Biochemist: The target is the nucleoid-associated protein EUBELI_02017: MAKRGGFPGGMPGNMNNLMKQAQRMQRQMEEQQAELENKEFSATAGGGVVEVTVTGKREVSKVKIDPEAVDPDDVEMLEDLIVAATNEALRKCEEESQAQMAKITGGLGGLGGGLF

The starting design is a 92-residue minibinder: SKEAKKLIKKLKKEKAKLLRKMSKAYKKLRQIVRDYEAKHGPVPGASVKEKVAAIMKATGITTIPALTLIIALDAEITAILLAIAAIELANQ

Modelled complex:
Amino acid sequence: MAKRGGFPGGMPGNMNNLMKQAQRMQRQMEEQQAELENKEFSATAGGGVVEVTVTGKREVSKVKIDPEAVDPDDVEMLEDLIVAATNEALRKCEEESQAQMAKITGGLGGLGGGLF
Amino acid sequence: SKEAKKLIKKLKKEKAKLLRKMSKAYKKLRQIVRDYEAKHGPVPGASVKEKVAAIMKATGITTIPALTLIIALDAEITAILLAIAAIELANQ
């Protein structure tokens, strides 16, 4: 005899359990995204004379420049160093975001396992 | 200490020399990009290094002396900055 638990007038009982697992996963994803947005990612260029920090929101929060890297008659090297450090910091942020998403989706392979 | 301050001053002087060499190498890369773009049109990239990488890919060139020098200077400046930080930490 097939089991017929569940909501009156609604979903079967085994589907209700799956919906609860999906809701738990959605909350976990939302919590992970919020936590990521508060993380900082830093990178340097020019051997460390430029350092850029970005947040998980992909916003630049800090730029640190060694005064010896500043030449008012030739700013183009400094501009290139800032671009390089910024793009590397953003790349680190993207890698962490992808790694966190992989943990969540890997938990789905175990049928709604929590990530933590 | 007086000895630590003298060493830091010497390291900063060497860093300034390396940064001047790096600036000259970057000017050579910018010239390479300008010459290529004058002949072939705009090259994609947000920075001179990205544009040079695109040129190397398009042409099959694997070695550009100015780029090799920039990589070496980057490593030397890194070592100097790490040395300065270590001396400052040891003398707190």
């Amino acid at each position: 005899m097939a089991k017929r638990g569940g909501f009156p007038g609604g979903m079967p009982g085994n589907m209700n359990n799956l919906m609860k697992q999906a809701q738990r996963m959605q909350r976990q994803m939302e919590e992970q995204q919020a936590e990521l947005e508060n993380k900082e990612f830093s990178a340097t260029a020019g051997g460390g004379v430029v350092e850029v920090t970005v947040t998980g929101k992909r916003e630049v929060s800090k730029v640190k420049i060694d005064p010896e890297a500043v030449d008012p008659d030739d700013v183009e090297m400094l501009e290139d160093l800032i671009v390089a450090a910024t793009n590397e910091a953003l790349r680190k942020c993207e890698e962490e975001s992808q790694a966190q998403m992989a943990k969540i989706t890997g938990g789905l392979g175990g049928l709604g396992g929590g990530l933590f | 200490s007086k000895e630590a301050k003298k060493l830091i001053k010497k390291l900063k002087k060497e860093k300034a020399k390396l940064l001047r060499k790096m600036s000259k190498a970057y000017k050579k890369l910018r010239q390479i990009v300008r010459d290529y773009e004058a002949k072939h049109g705009p090259v994609p990239g947000a920075s001179v290094k990205e544009k040079v990488a695109a040129i190397m890919k398009a042409t099959g060139i694997t070695t550009i002396p100015a780029l090799t020098l920039i990589i070496a200077l980057d490593a030397e400046i890194t070592a100097i900055l790490l040395a300065i930080a270590a001396i400052e930490l040891a003398n707190q």

Where do they meet?

Structural biologist: Binder helix 1 lies against the target's hydrophobic V49, M77 and L81 and its acidic D66, E68, D74 and E76. A binder loop and the start of helix 2 meet target D80, while helix 3 covers the target's glycine loop, G46 to G48. All structures and binding outcomes here are computed predictions, not measurements.

Biochemist: Call the best design at any point the parent sequence. How is its binding affected by the first step, K15->R with K27->R?

Structural biologist: It isn't, really, in the prediction, so the parent sequence stays. Both helix 1 positions keep their charge and their salt bridges, 15 to target D66 and 27 to target D74. R15 adds a bridge to target E68, but the lysines' packing goes, as does a hydrogen bond from binder T78 to target G47.

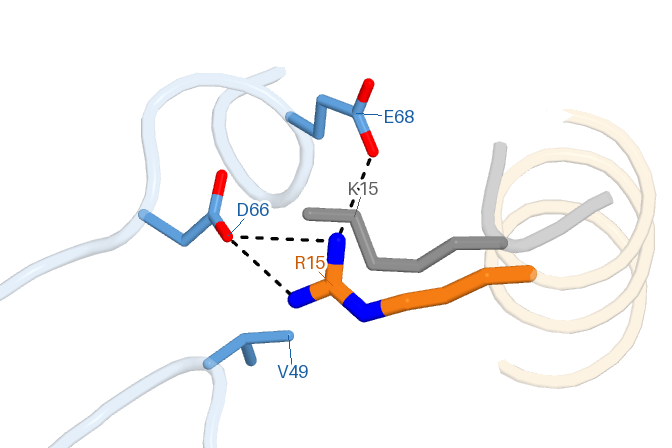
K15->R near target V49, D66 and E68, with the old side chain gray, the new one orange and target residues blue. Dashes in these pictures mark polar contacts in a single prediction; some don't hold up in repeat predictions, and the text doesn't count them.

Biochemist: Does a variant with M22->W and Y26->L gain or lose affinity?

Structural biologist: It loses a great deal of predicted affinity and is dropped. In helix 1, M22 rests against target G46 and M77, and Y26 against target M77, D80 and L81. The variant can't be placed reliably, so I can't describe new contacts or separate the swaps.

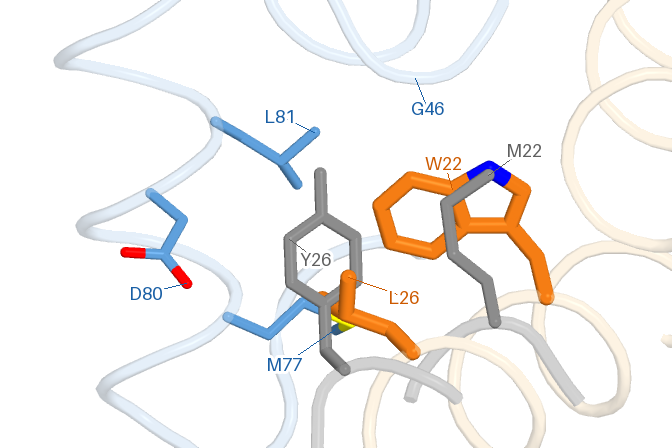
M22->W and Y26->L beside target G46, M77, D80 and L81.

Biochemist: Imagine Y26->L paired with S47->H instead. How would affinity compare?

Structural biologist: It is predicted to be lower than the parent sequence's. The binder's loop residue S47 originally touches target D80, and again the variant has no dependable pose. Both pairs remove the aromatic ring of Y26, which casts suspicion on that loss without isolating it.

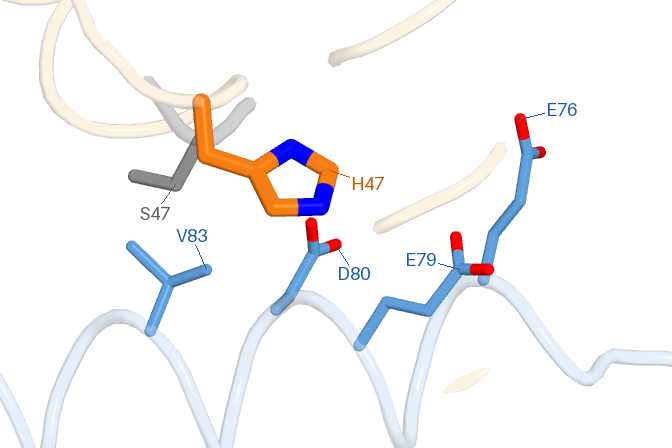
S47->H near target E76, E79, D80 and V83.

Biochemist: Does a variant with K12->R and A16->K bind less or more avidly?

Structural biologist: More avidly, by prediction, and it becomes the parent sequence. Both original helix 1 residues only graze target E68. R12 still does, while K16 finds no lasting partner. Elsewhere, binder R30 gains a salt bridge to target D80. Extra positive charge may suit this acidic surface, but the local contacts explain little.

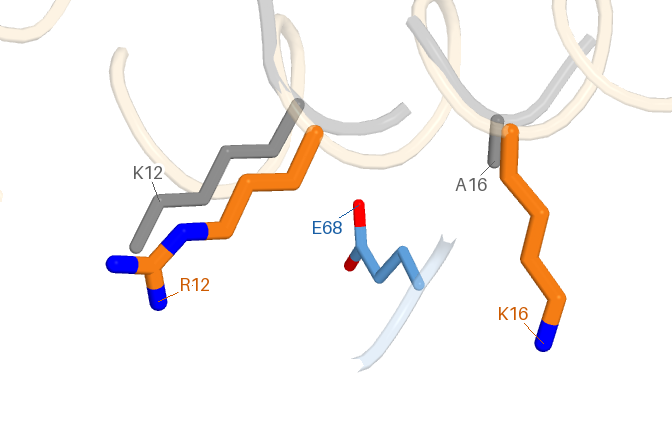
K12->R and A16->K with target E68.

Biochemist: How is binding affected by I77->K?

Structural biologist: Very negatively, as modelled, so I77 stays. This helix 3 position lies against target G47 with either residue, but binder R30 loses its bridge to target D80. My inference is that lysine pays to shed water beside a glycine that offers no countercharge.

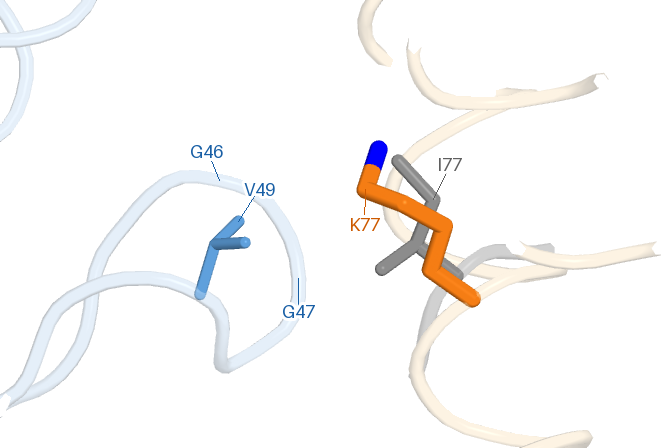
I77->K beside target G46, G47 and V49.

Biochemist: Explain whether S47->T gains or loses affinity.

Structural biologist: It gains predicted affinity and is carried forward. In the parent sequence, serine only brushes target D80 and V83, whereas threonine nestles against both and A84. Its extra methyl group probably improves the loop's fit to that target helix, even though binder R30 gives up its bridge to D80.

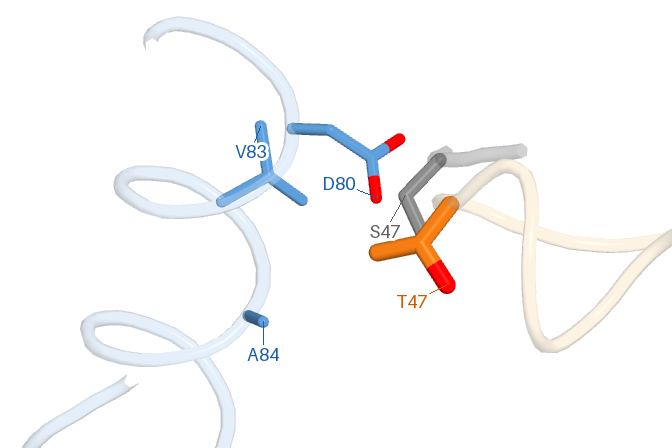
S47->T with target D80, V83 and A84.

Biochemist: Suppose the next step is T47->L alone. How would affinity compare?

Structural biologist: Computed affinity is lower, and T47 stays. Leucine keeps the contacts with target V83 and A84 but loses D80. A larger hydrophobic group apparently can't replace threonine's compact, partly polar fit.

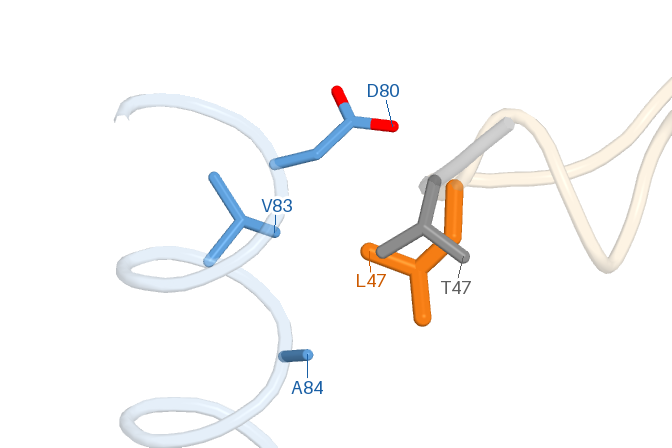
T47->L with target D80, V83 and A84.

Biochemist: Would the M22->N variant bind less or more avidly?

Structural biologist: About equally, in the prediction, so it isn't adopted. Methionine sits against target G46 and M77, while asparagine scarcely reaches M77. That packing seems to contribute little.

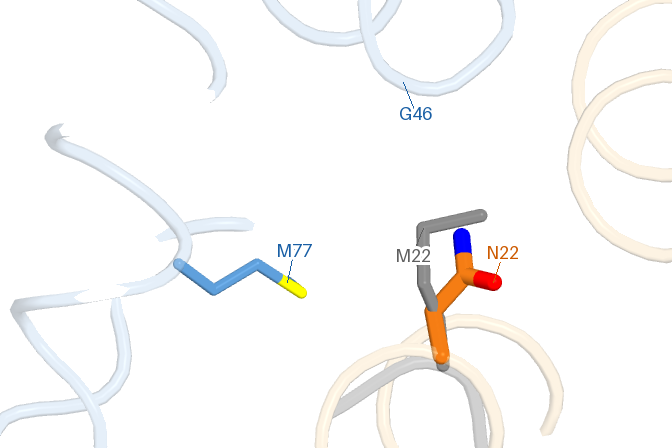
M22->N beside target G46 and M77.

Biochemist: What does K27->R alone do to binding?

Structural biologist: Very little is predicted to change, and K27 stays. Lysine here leans on target D74. Arginine does too and adds a salt bridge, whose benefit may be offset by the cost of drawing both charges out of water.

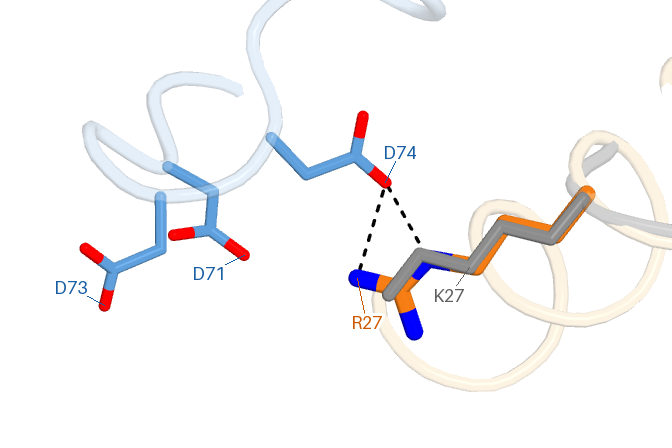
K27->R near target D71, D73 and D74.

Biochemist: Does swapping the binder's own aspartate, D74->E, gain or lose affinity?

Structural biologist: It gains affinity in the prediction and joins the parent sequence. From helix 3, aspartate contacts target G46, while glutamate covers both G46 and G47. The charge is the same, so the likely benefit is one more methylene to lay against the glycine loop.

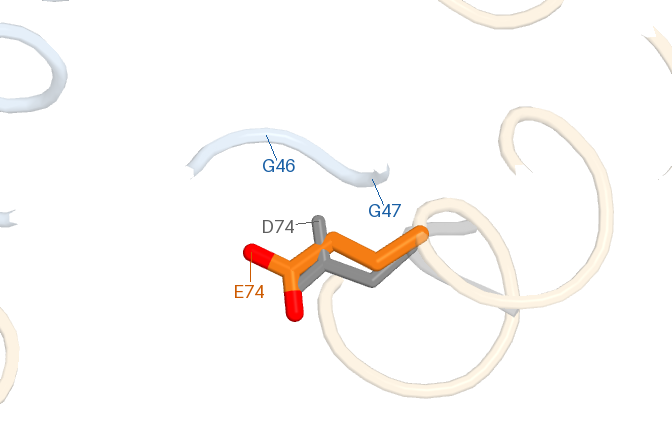
Binder D74->E beside target G46 and G47.

Biochemist: Imagine a version differing only by V48->S. How would it compare?

Structural biologist: Its expected affinity is comparable, so V48 stays. This helix 2 residue keeps its backbone hydrogen bond to target D80. Serine trades valine's packing there for another hydrogen bond, and binder Y26 gains contact with D80, apparently an even exchange.

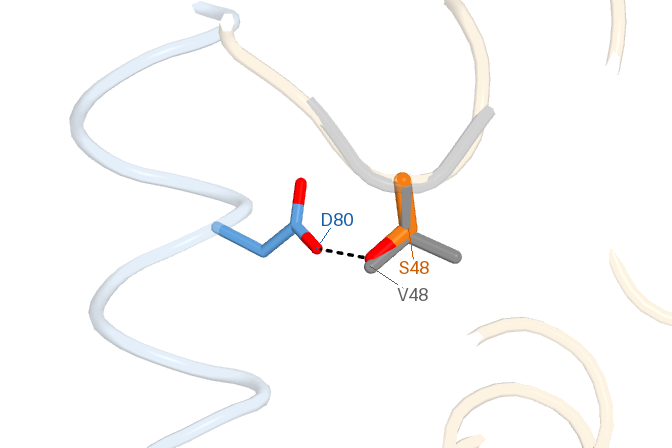
V48->S with target D80.

Biochemist: And does V48->E bind less or more avidly?

Structural biologist: About as avidly, as computed, and the parent sequence stands. Glutamate brings a like charge near target D80 but preserves both the packing and the backbone hydrogen bond. That bond may matter more than the side chain's identity.

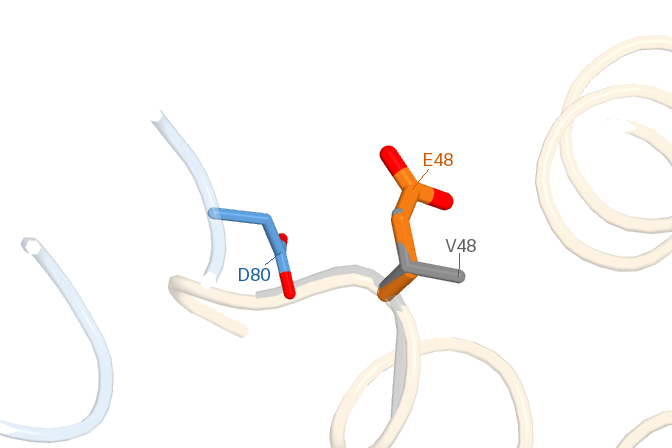
V48->E with target D80.

Biochemist: How is binding affected by the reversal R12->K?

Structural biologist: Hardly at all, by prediction, and R12 is retained. Neither residue holds a stable contact with the target. This points to A16->K as the useful half of the earlier pair, although the parent sequence has changed since.

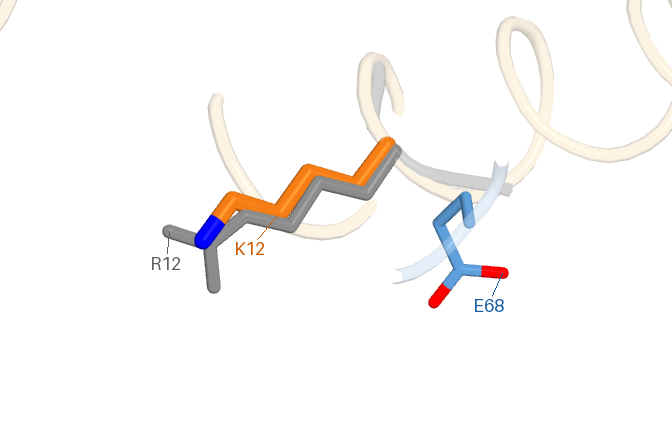
R12->K with target E68.

Biochemist: Explain whether T47->K gains or loses affinity.

Structural biologist: It loses modelled affinity and is set aside. Of threonine's target partners, D80, V83 and A84, lysine keeps only A84, and it forms no salt bridge with D80. As with leucine, a longer side chain seems to fit this spot less well.

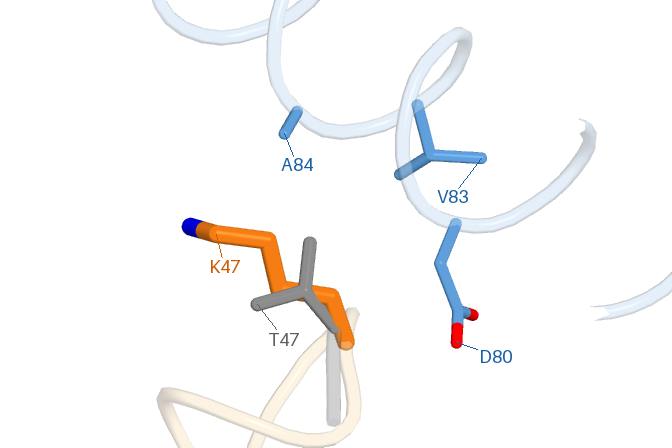
T47->K with target D80, V83 and A84.

Biochemist: Picture the parent sequence with just K15->N. How would affinity compare?

Structural biologist: It is predicted to be roughly unchanged, so K15 stays. Asparagine gives up the salt bridge to target D66 and the contact with target E68. However, binder R12 now pairs with D66, and binder L81 reaches target V49, which may compensate.

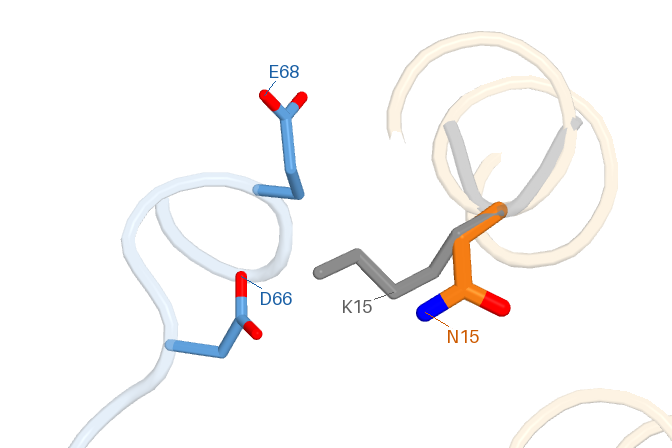
K15->N near target D66 and E68.

Biochemist: With L19->F and V48->D together, is binding less or more avid?

Structural biologist: Far less avid, in the prediction, and neither is kept. In helix 1, F19 retains leucine's contacts with target V49 and E68 and adds A69. Binder K15 loses its packing against E68, while binder K27 gains a bridge to target D74. D48 keeps valine's contacts but sets a negative charge beside target D80. The ring may crowd its site, or aspartate may be too short to turn its charge away as glutamate could. This step can't distinguish them.

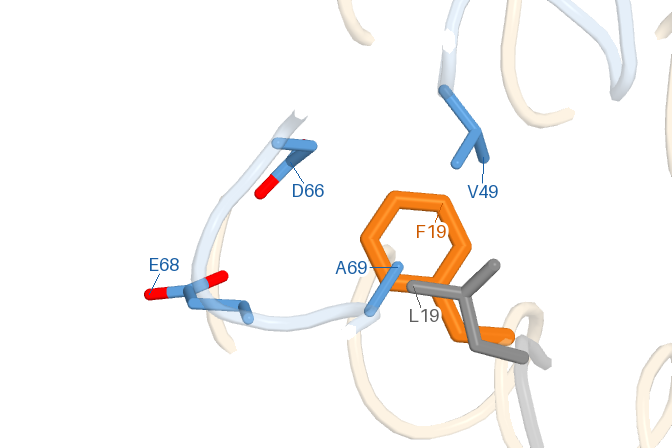
L19->F among target V49, D66, E68 and A69.

Biochemist: How does binding respond to K15->R with E74->S?

Structural biologist: Very negatively, as computed, so the parent sequence stays. R15 bridges target D66 and E68, where lysine bridges only D66. Binder S74 just skims target G46 and G47, which glutamate covers, and binder T78 loses its backbone-to-backbone hydrogen bond with G47. Since K15->R is tolerated in an earlier pair, the shortened side chain at 74 is the likelier cause, though it isn't tested alone.

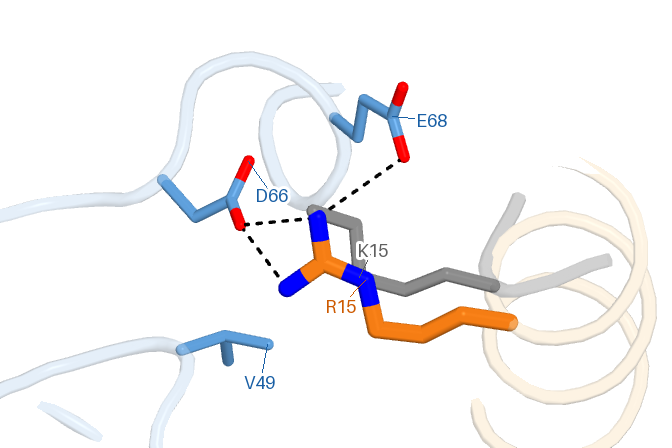
K15->R near target V49, D66 and E68.

Biochemist: Does R12->K with D35->E gain or lose affinity?

Structural biologist: Neither. Predicted affinity is conserved, and the pair isn't adopted. Both helix 1 swaps preserve charge, and neither position steadily touches the target before or after.

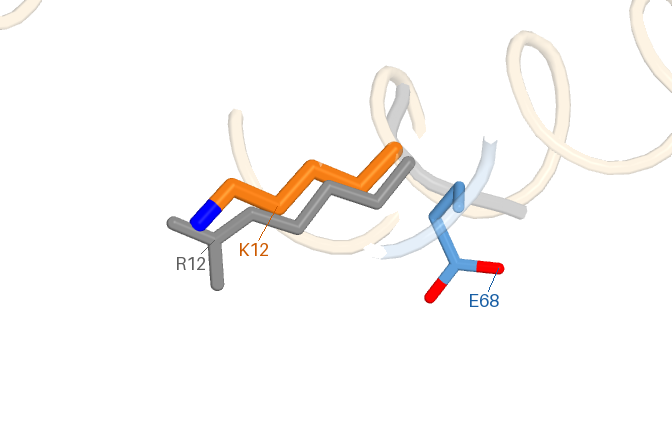
R12->K shown with target E68.

Biochemist: Imagine V48->K combined with L81->W. How would that compare?

Structural biologist: Its expected affinity is lower, so it is dropped. K48 keeps valine's contacts and adds a salt bridge to target D80, which binder Y26 now touches too. In helix 3, however, L81 sits on target G48, whereas tryptophan only grazes G47. Binder E74 loses its packing on G47, binder T78 a hydrogen bond to it, and binder K15 its packing on target E68. The bulky ring plausibly disturbs the fit at the glycine loop, but the swaps aren't separated.

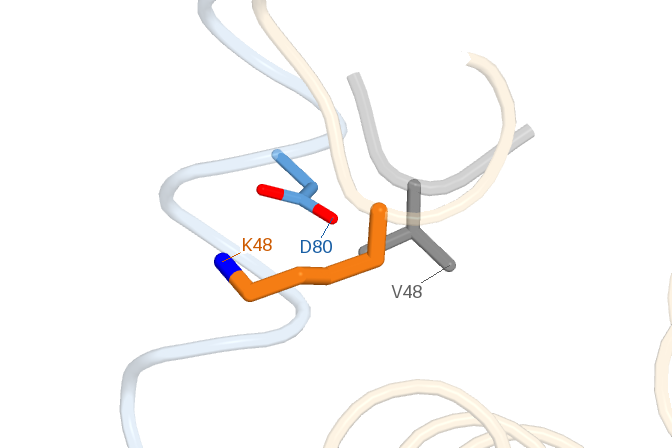
V48->K with target D80.

Biochemist: Which design comes out best overall?

Structural biologist: The one carrying K12->R, A16->K, S47->T and D74->E. It has a confidently modelled interface and is predicted to bind far better than the start: SKEAKKLIKKLRKEKKKLLRKMSKAYKKLRQIVRDYEAKHGPVPGATVKEKVAAIMKATGITTIPALTLIIALEAEITAILLAIAAIELANQ

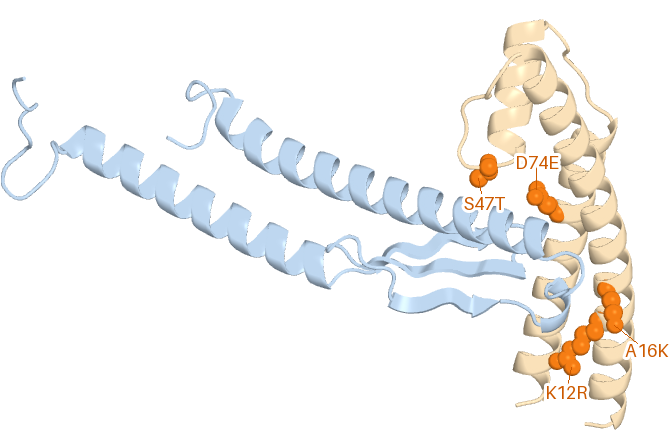
The whole final complex, with the target pale blue, the binder pale orange and side chains that differ from the start as orange spheres.

Biochemist: What does this target want from a binder?

Structural biologist: The predictions favor a close fit over the target's glycine loop, made by binder E74, hydrophobic I77 and L81, and hydrogen-bonding T78. At binder 47 they favor compact threonine against target D80, V83 and A84, next to a backbone hydrogen bond from position 48, which accepts valine, serine or glutamate.

In helix 1, the favored design sets L19 against target V49 and Y26 against target M77, with S23 hydrogen-bonded to target D74. Binder K15, K27 and R30 face the target's acidic residues, and K16 touches target E68 in the final model. Extra salt bridges bring no dependable gain, and binder 15 and 22 each tolerate asparagine.

The predictions argue against lysine at binder 77 and leucine or lysine at 47. Less certainly, because the evidence comes from paired swaps, they disfavor shrinking binder 26 or 74, placing large aromatics at 19, 22 or 81, and using histidine at 47 or aspartate at 48.